# Editing an antibody Fv against a DUF5659 domain-containing protein

The target is a DUF5659 domain-containing protein from Geobacteraceae, possibly one domain of it: MTRPPEFQTTDLDLAAAIMTGTGKQPGAFRQPGQPLVAFEFKDDEATRAIILSYASGDLCQNVKRFAACRAWLYRQAKGVR

The starting Fv, with VH and VL each numbered sequentially: VH: QVQLVQSGAEVKKPGSSVKVSCKASGGIFSNYEISWVRQAPGQGLEYLGEVNPGYDFTNYNKKFKGRVTITADKSTSTAYMELSSLRSEDTAVYYCARDTFYYGPTVKYEAYWGQGTMVTVSS VL: DVVMTQSPLSLPVTLGQPASISCRSSQSLVLANGNTLLNWFQQRPGQSPRRLIYKVSNRDSGVPDRFSGSGSGTDFTLKISRVEAEDVGVYYCMQASLDPDTFGQGTKLEIK

Predicted starting complex, target first:
């Protein structure tokens, strides 16, 4: 069975940053035993660059676009079982 | 067992602010969304905004143009809604609501509403 | 903003008879993941609202099975198979798929 590499996070801000920076929409799902919905992106070079900049505190993004992505992701998460 | 208890009724002058509290009991606060909804006398329901402590997420209805501030205090299991620059048309019952179907180790599909807080803005 | 339009706005019903309430959204409520966050609320006289149905067709805990929801996309229906005296009140649909959350105007159910 072949599957692409995946990056998962329950950090809504990080998921919004990846979406803002890459234009990619994540999958949203709930793992058994997890209190929060997780967001899933392909683990590619563009995604890793944003994760690193986010973690180092160096990431700069358009505030309105980030806020819109974050609100959109939150609504995707509301209905996930 | 789960209750949302809101602060008491308020009478305010135009131009002032009001802050309504909503204390949750009997549950894990950080795993739930708290929404704020109002109902003017004889009218329907209107969304103000929401907070989700688990995601550090807050959203506001843009209709209110920054007059609404919603916060949560995890240590006291209390959410707050503050409405500034009050007008007579802000006279309404303000409700908090908690929705449980999004989170938790066991999924429960329940929603709980506070008793409502009447805010009267006299002109 | 998404406009939620309910019909009828006033619904007199004979005890034991069925009731049906329509709700139409101005935009599709289907999320990218296929979920539709369309809810139904009941507000009995003098009380806070109570959620009956979430995600179109799912009954909340403790809601009698005479209440059912259906629909898709932009058209949704709440049905009560046999109206009881305790069902008197105002019924609201609400969407949470698109920012901001919006409610229908309400449908007042009365026993005639």
């Amino acid at each position: 069975m072949t599957r692409p590499p995946e990056f998962q996070t329950t950090d809504l801000d990080l998921a919004a940053a990846i979406m803002t920076g890459t234009g990619k929409q994540p999958g949203a799902f709930r793992q058994p035993g997890q209190p929060l919905v997780a967001f899933e992106f392909k683990d590619d070079e563009a995604t890793r660059a944003i994760i690193l900049s986010y973690a180092s505190g160096d990431l700069c993004q358009n505030v309105k676009r980030f806020a819109a992505c974050r609100a959109w992701l939150y609504r995707q998460a509301k209905g996930v079982r | 067992q789960v209750q949302l208890v809101q602060s008491g009724a308020e009478v305010k002058k135009p131009g002032s602010s009001v802050k309504v509290s909503c204390k949750a009991s009997g549950g894990i606060f950080s795993n739930y969304e708290i929404s704020w909804v109002r109902q003017a006398p004889g009218q329907g329901l209107e969304y103000l905004g929401e907070v989700n402590p688990g995601y550090d997420f807050t959203n506001y209805n843009k209709k209110f143009k920054g007059r609404v501030t919603i916060t949560a205090d995890k240590s006291t299991s209390t959410a707050y809604m503050e409405l500034s620059s009050l007008r007579s048309e802000d006279t309404a019952v303000y409700y908090c609501a908690r929705d449980t179907f999004y989170y938790g180790p066991t999924v429960k599909y329940e929603a709980y509403w506070g008793q409502g807080t009447m805010v009267t803005v006299s002109s | 903003d998404v406009v939620m339009t309910q019909s009828p706005l006033s619904l007199p019903v004979t005890l034991g008879q069925p009731a049906s309430i329509s709700c139409r959204s101005s935009q599709s409520l289907v999320l990218a993941n296929g979920n539709t966050l369309l809810n139904w609320f009941q507000q009995r006289p003098g009380q806070s609202p109570r959620r009956l149905i979430y995600k179109v067709s799912n009954r909340d805990s403790g809601v009698p099975d005479r209440f059912s929801g259906s629909g898709s996309g932009t058209d949704f229906t709440l049905k009560i198979s046999r109206v009881e005296a305790e069902d008197v009140g105002v019924y609201y649909c609400m969407q949470a798929s698109l920012d901001p959350d919006t409610f229908g105007q309400g449908t007042k159910l009365e026993i005639k």

All structures and effects on binding described here are computed estimates, untested by experiment.

1. The first candidate has aspartate in place of VH Tyr102, a CDR-H3 residue that only grazes target Arg30. The predicted interaction benefits, and this candidate becomes the incumbent, the best design so far and the base for further edits. The aspartate makes no lasting target contact. Elsewhere, VH Asn31 settles against target Pro35, and VH Glu50 trades its salt bridge with target Arg75 for packing and a hydrogen bond with Tyr74. VH Asn52 loses its hydrogen bond to that tyrosine, and VL Asp99 stops packing against target Arg75. The benefit may be indirect, as these contacts do not clearly explain it.

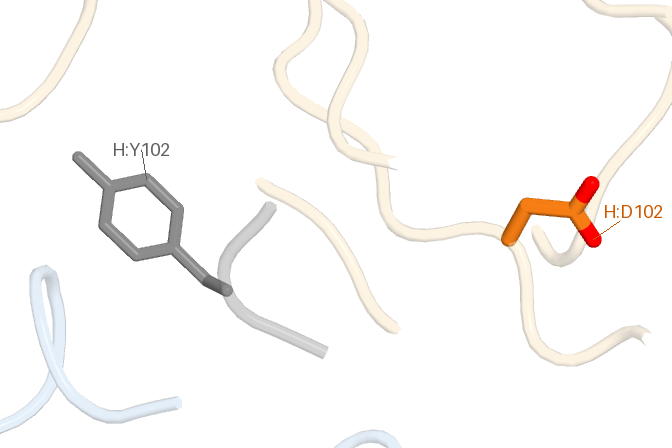
Aspartate in place of VH Tyr102, with the old side chain (gray) overlaid on the new pose (new side chain orange) and no target residue (otherwise blue) near enough to draw. In every panel, a dashed line is a polar contact in that particular model; the text follows the consensus of the predictions, so the two can differ.

2. This candidate has aspartate in place of VH Glu33, which reaches from CDR-H1 to hydrogen-bond with target Tyr74 and form a salt bridge with Lys78. Predicted binding moves downward, so the glutamate stays. Aspartate keeps the hydrogen bond but loses the salt bridge, while target Tyr74 regains its bond to VH Asn52 and loses VH Glu50. The charge is unchanged, so the likely problem is reach: aspartate is one methylene shorter.

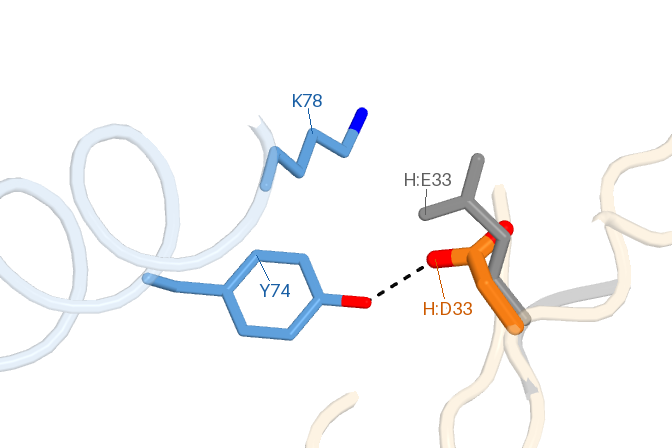
Aspartate in place of VH Glu33, with target Tyr74 and Lys78.

3. Next comes tryptophan in place of VH Glu33, the same partner of target Tyr74 and Lys78. This candidate's modeled binding is weaker than the incumbent's, and it is set aside. Tryptophan lies against the lysine but makes neither polar contact. Packing alone apparently cannot replace a well-placed carboxylate.

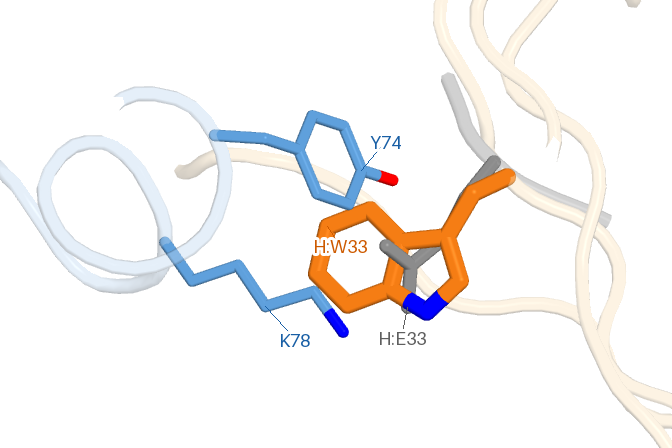
Tryptophan in place of VH Glu33, with target Tyr74 and Lys78.

4. The edit here is valine in place of VH Phe57, whose ring in CDR-H2 rests on target Leu12, Arg70, Ala71 and Tyr74. It makes predicted binding weaker and is dropped. Valine reaches only Tyr74 of that group, although new backbone hydrogen bonds link VH Tyr55 to target Arg70 and VL Asn33 to target Gln76. A small branched side chain probably covers too little of this helical surface.

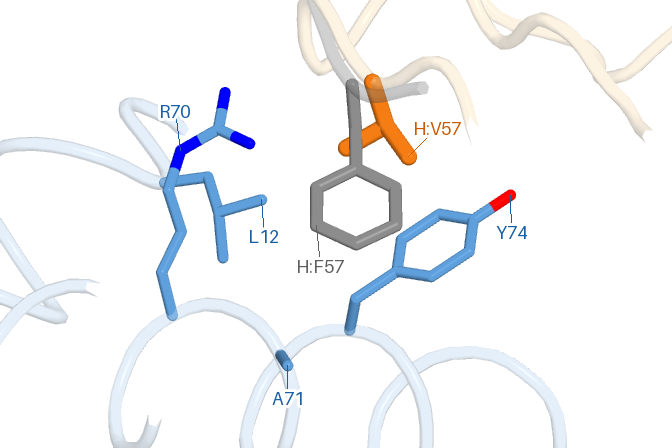
Valine in place of VH Phe57, with target Leu12, Arg70, Ala71 and Tyr74.

5. Two edits come together: aspartate in place of VH Glu33, the partner of target Tyr74 and Lys78, and isoleucine in place of VL Leu37, which meets the same lysine from CDR-L1. The computed interaction suffers, and the incumbent stands. Isoleucine touches target Lys78 and Gly79, while aspartate merely brushes Tyr74. Since the aspartate is also unfavorable alone, it is the likelier cause.

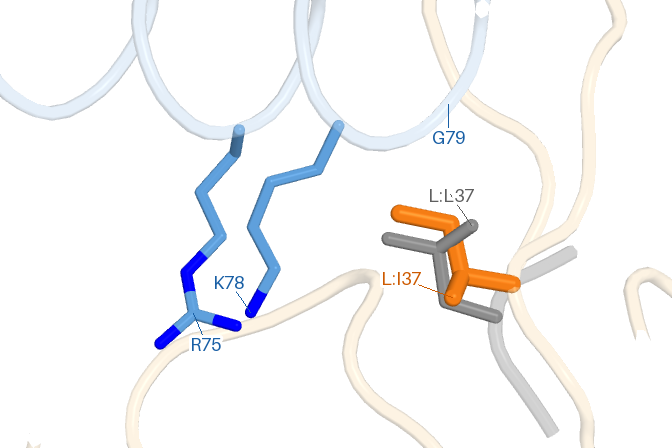
Isoleucine in place of VL Leu37, with target Arg75, Lys78 and Gly79.

6. Isoleucine in place of VL Leu37, beside target Lys78, now accompanies tyrosine in place of VH Phe57, which covers target Leu12, Arg70, Ala71 and Tyr74. The direction of predicted binding is upward, and both edits enter the incumbent. Tyrosine keeps the ring's contacts except Ala71, and isoleucine again adds target Gly79. Retained aromatic coverage with extra packing may help, but neither edit is tested alone. The contacts explain the gain only partly, because VH Glu33 loses its hydrogen bond and salt bridge, and VH Asp56 loses a backbone hydrogen bond to target Arg70.

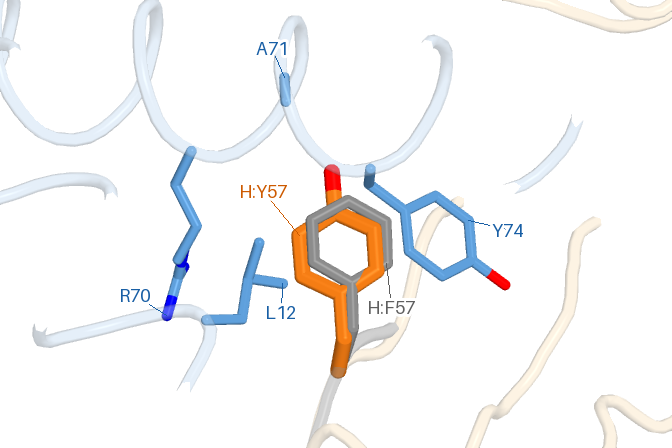
Tyrosine in place of VH Phe57, with target Leu12, Arg70, Ala71 and Tyr74.

7. This candidate has tyrosine in place of VL Lys55, a CDR-L2 residue that hydrogen-bonds to the backbone of target Gly79 and Arg81. Its binding is predicted to be stronger than the incumbent's, so it takes over. Tyrosine bonds to the backbone of target Lys78 and lies against Gly79 and Arg81. VH Glu33 recovers both polar contacts, and VL Asn33 gains a hydrogen bond to the backbone of target Gly79. The edit plausibly helps by adding packing while removing a positive charge from beside a basic stretch of the target.

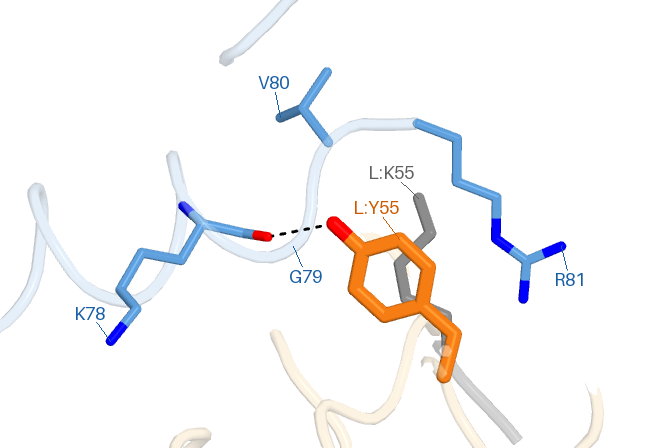
Tyrosine in place of VL Lys55, with target Lys78, Gly79, Val80 and Arg81.

8. Glutamate in place of VH Tyr57, which rests on target Leu12, Arg70 and Tyr74, is paired with methionine in place of VH Tyr103, which rests on target Pro35. The pair makes modeled binding weaker, and neither edit is kept. Glutamate forms a salt bridge with target Arg70 and still touches Tyr74 but leaves Leu12, while methionine retains Pro35. VH Tyr55 gains a backbone hydrogen bond to target Arg70, and VH Glu33 loses its bond to target Tyr74. Losing the ring at VH 57 would fit the valine result, though the methionine may contribute.

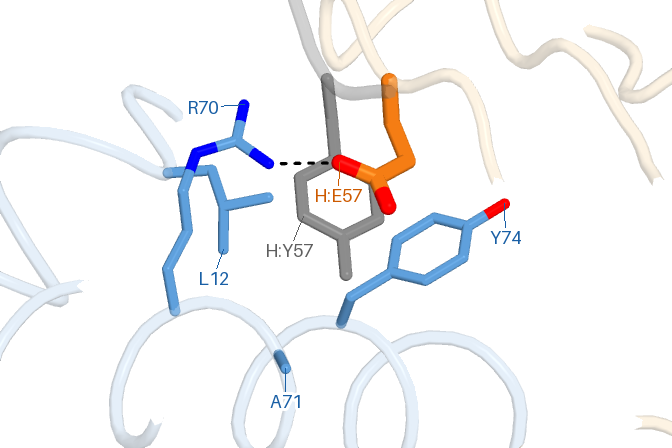
Glutamate in place of VH Tyr57, with target Leu12, Arg70, Ala71 and Tyr74.

9. The next edit is aspartate in place of VL Ile37, which sits against target Lys78 and Gly79. The interaction is predicted to suffer, so isoleucine remains. Aspartate hardly reaches the lysine and forms no salt bridge, although VH Asp56 regains its backbone bond to target Arg70. This position seems to need nonpolar packing, even with an opposite charge nearby.

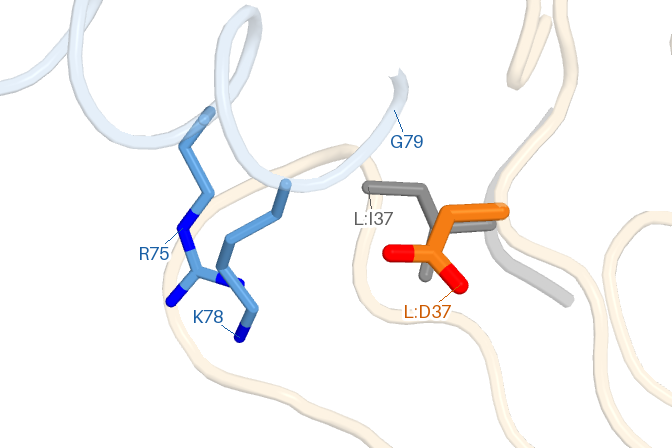
Aspartate in place of VL Ile37, with target Arg75, Lys78 and Gly79.

10. Here aspartate stands in place of VL Tyr55, which bonds to the backbone of target Lys78 and covers Gly79 and Arg81. Predicted binding shows no clear shift, and the incumbent keeps tyrosine. Aspartate forms a salt bridge with target Arg81, and VH Tyr103 picks up target Gly33 and Gln34. Charge pairing appears to compensate for the ring's lost contacts.

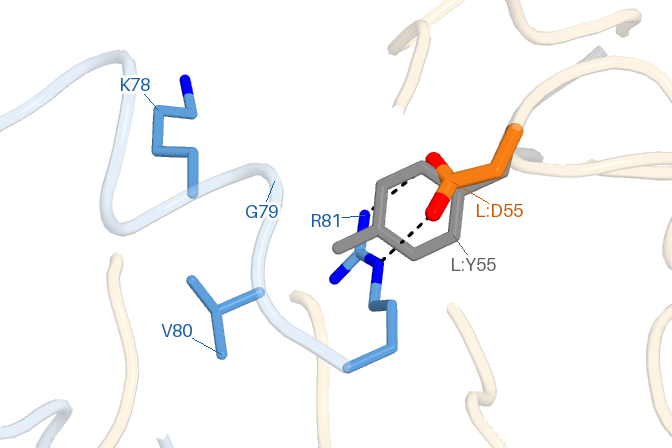
Aspartate in place of VL Tyr55, with target Lys78, Gly79, Val80 and Arg81.

11. This candidate has alanine in place of VH Pro53, a CDR-H2 residue without a stable target contact. Its computed binding is on par with the incumbent's, and proline stays. Alanine also makes no lasting contact, and the loop seems not to depend on proline's rigidity.

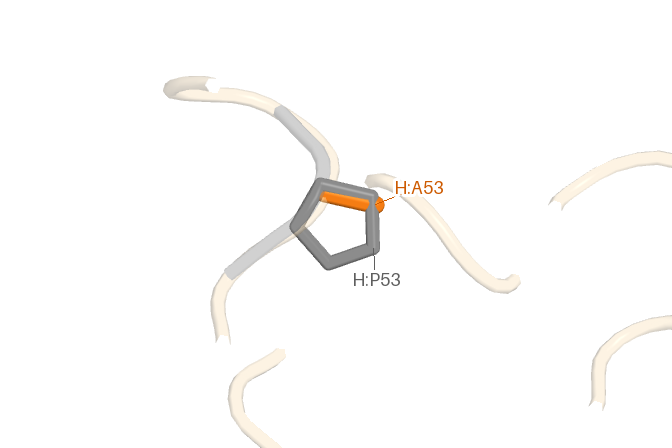
Alanine in place of VH Pro53, with no target residue near enough to draw.

12. In CDR-L3, aspartate goes in place of VL Leu98, which just skims target Arg75. The edit makes no appreciable difference to predicted binding and is not adopted. Aspartate likewise only skims the arginine, probably too poorly placed to pair with it.

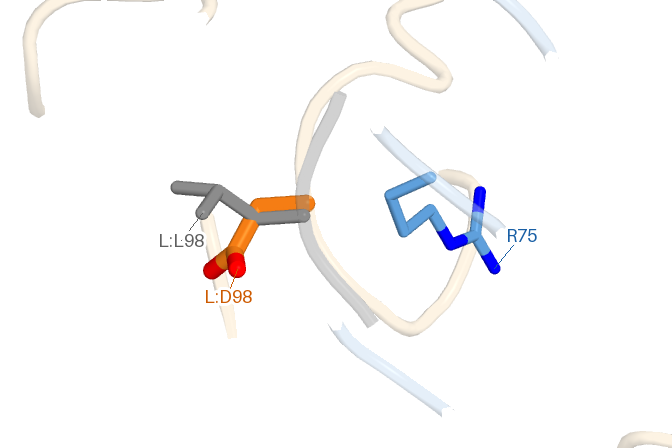
Aspartate in place of VL Leu98, with target Arg75.

13. This candidate has tryptophan in place of both VH Tyr55 and VH Tyr103. The former packs against target Leu12, Leu36 and Tyr74 and hydrogen-bonds to the Val37 backbone, while the latter touches target Pro35. The modeled interaction is essentially unaffected, so both tyrosines stay. VH Trp55 keeps the packing, extends it to target Val37, Phe39 and Ala77, and bonds to the Thr10 backbone instead. VH Trp103 shifts to target Gly33, and VH Phe101 meets target Arg30. Broader contact need not be an advantage, though the two edits could also offset each other.

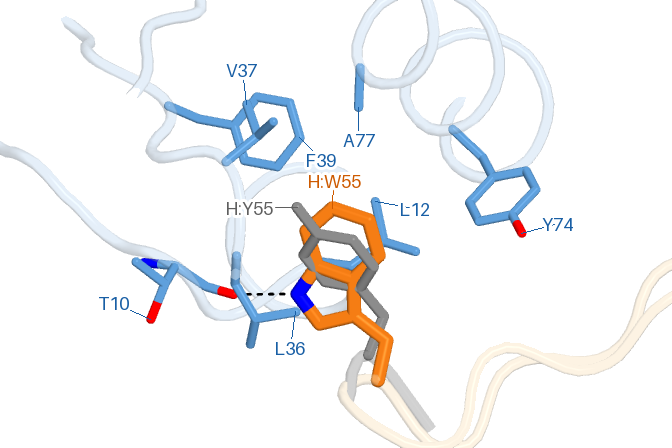
Tryptophan in place of VH Tyr55, with target Thr10, Leu12, Leu36, Val37, Phe39, Tyr74 and Ala77.

14. In CDR-H1, valine goes in place of VH Asn31, which lies against target Pro35 and Leu36. Expected binding stays about level, and asparagine is retained. Valine touches the same residues, suggesting that this contact does not require a polar amide.

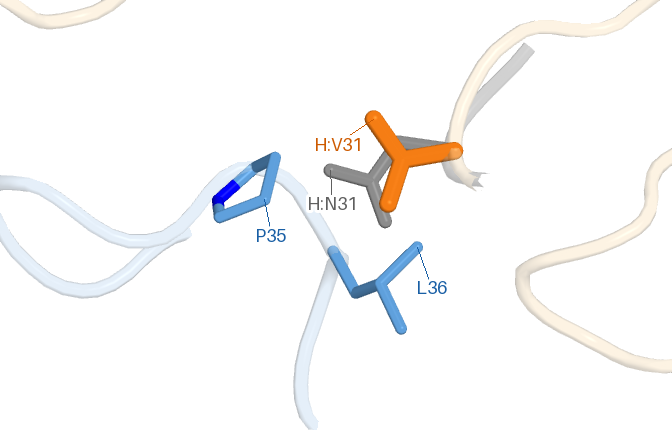
Valine in place of VH Asn31, with target Pro35 and Leu36.

15. This candidate has isoleucine in place of VH Tyr55, the CDR-H2 ring that contacts target Leu12, Leu36 and Tyr74 and bonds to the Val37 backbone. The edit makes predicted binding weaker and is dropped. Isoleucine keeps only target Tyr74, and VH Asn31 loses target Pro35. Hydrophobicity alone seems insufficient without the reach and hydrogen-bond donor that tyrosine and tryptophan share.

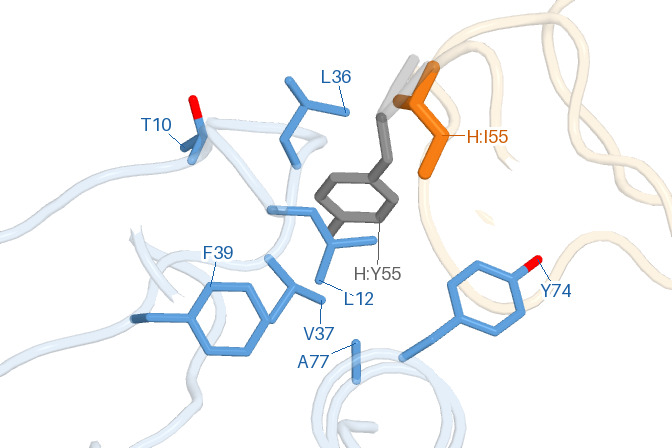
Isoleucine in place of VH Tyr55, with target Thr10, Leu12, Leu36, Val37, Phe39, Tyr74 and Ala77.

The best design overall is candidate 7, which carries VH Tyr57, VH Asp102, VL Ile37 and VL Tyr55. It is predicted to bind far better than the starting Fv, with a confidently modeled interface.

Its sequence is: VH: QVQLVQSGAEVKKPGSSVKVSCKASGGIFSNYEISWVRQAPGQGLEYLGEVNPGYDYTNYNKKFKGRVTITADKSTSTAYMELSSLRSEDTAVYYCARDTFDYGPTVKYEAYWGQGTMVTVSS VL: DVVMTQSPLSLPVTLGQPASISCRSSQSLVLANGNTILNWFQQRPGQSPRRLIYYVSNRDSGVPDRFSGSGSGTDFTLKISRVEAEDVGVYYCMQASLDPDTFGQGTKLEIK

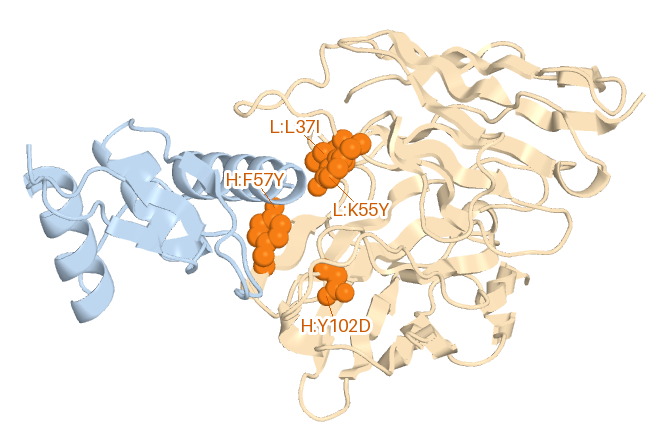
The final complex, with the target pale blue, the binder pale orange and side chains that differ from the start as orange spheres.

Against this target, the predictions favor aromatic rings at VH 55 and 57 over target Leu12 and Tyr74, with a hydrogen-bond donor at VH 55. They favor acidic side chains that reach their partners: VH Glu33 and Glu50 for target Lys78, and VH Glu50, VL Asp99 and VL Asp101 for target Arg75. Along target Lys78 to Arg81, they prefer nonpolar packing at VL 37 and tyrosine or aspartate over lysine at VL 55. Aspartate is favored at VH 102 without a clear contact explanation, while VH 31, VH 53 and VL 98 tolerate the edits tried. The models argue against shortening VH Glu33 or trading its charge for bulk, removing either CDR-H2 ring, and placing aspartate at VL 37.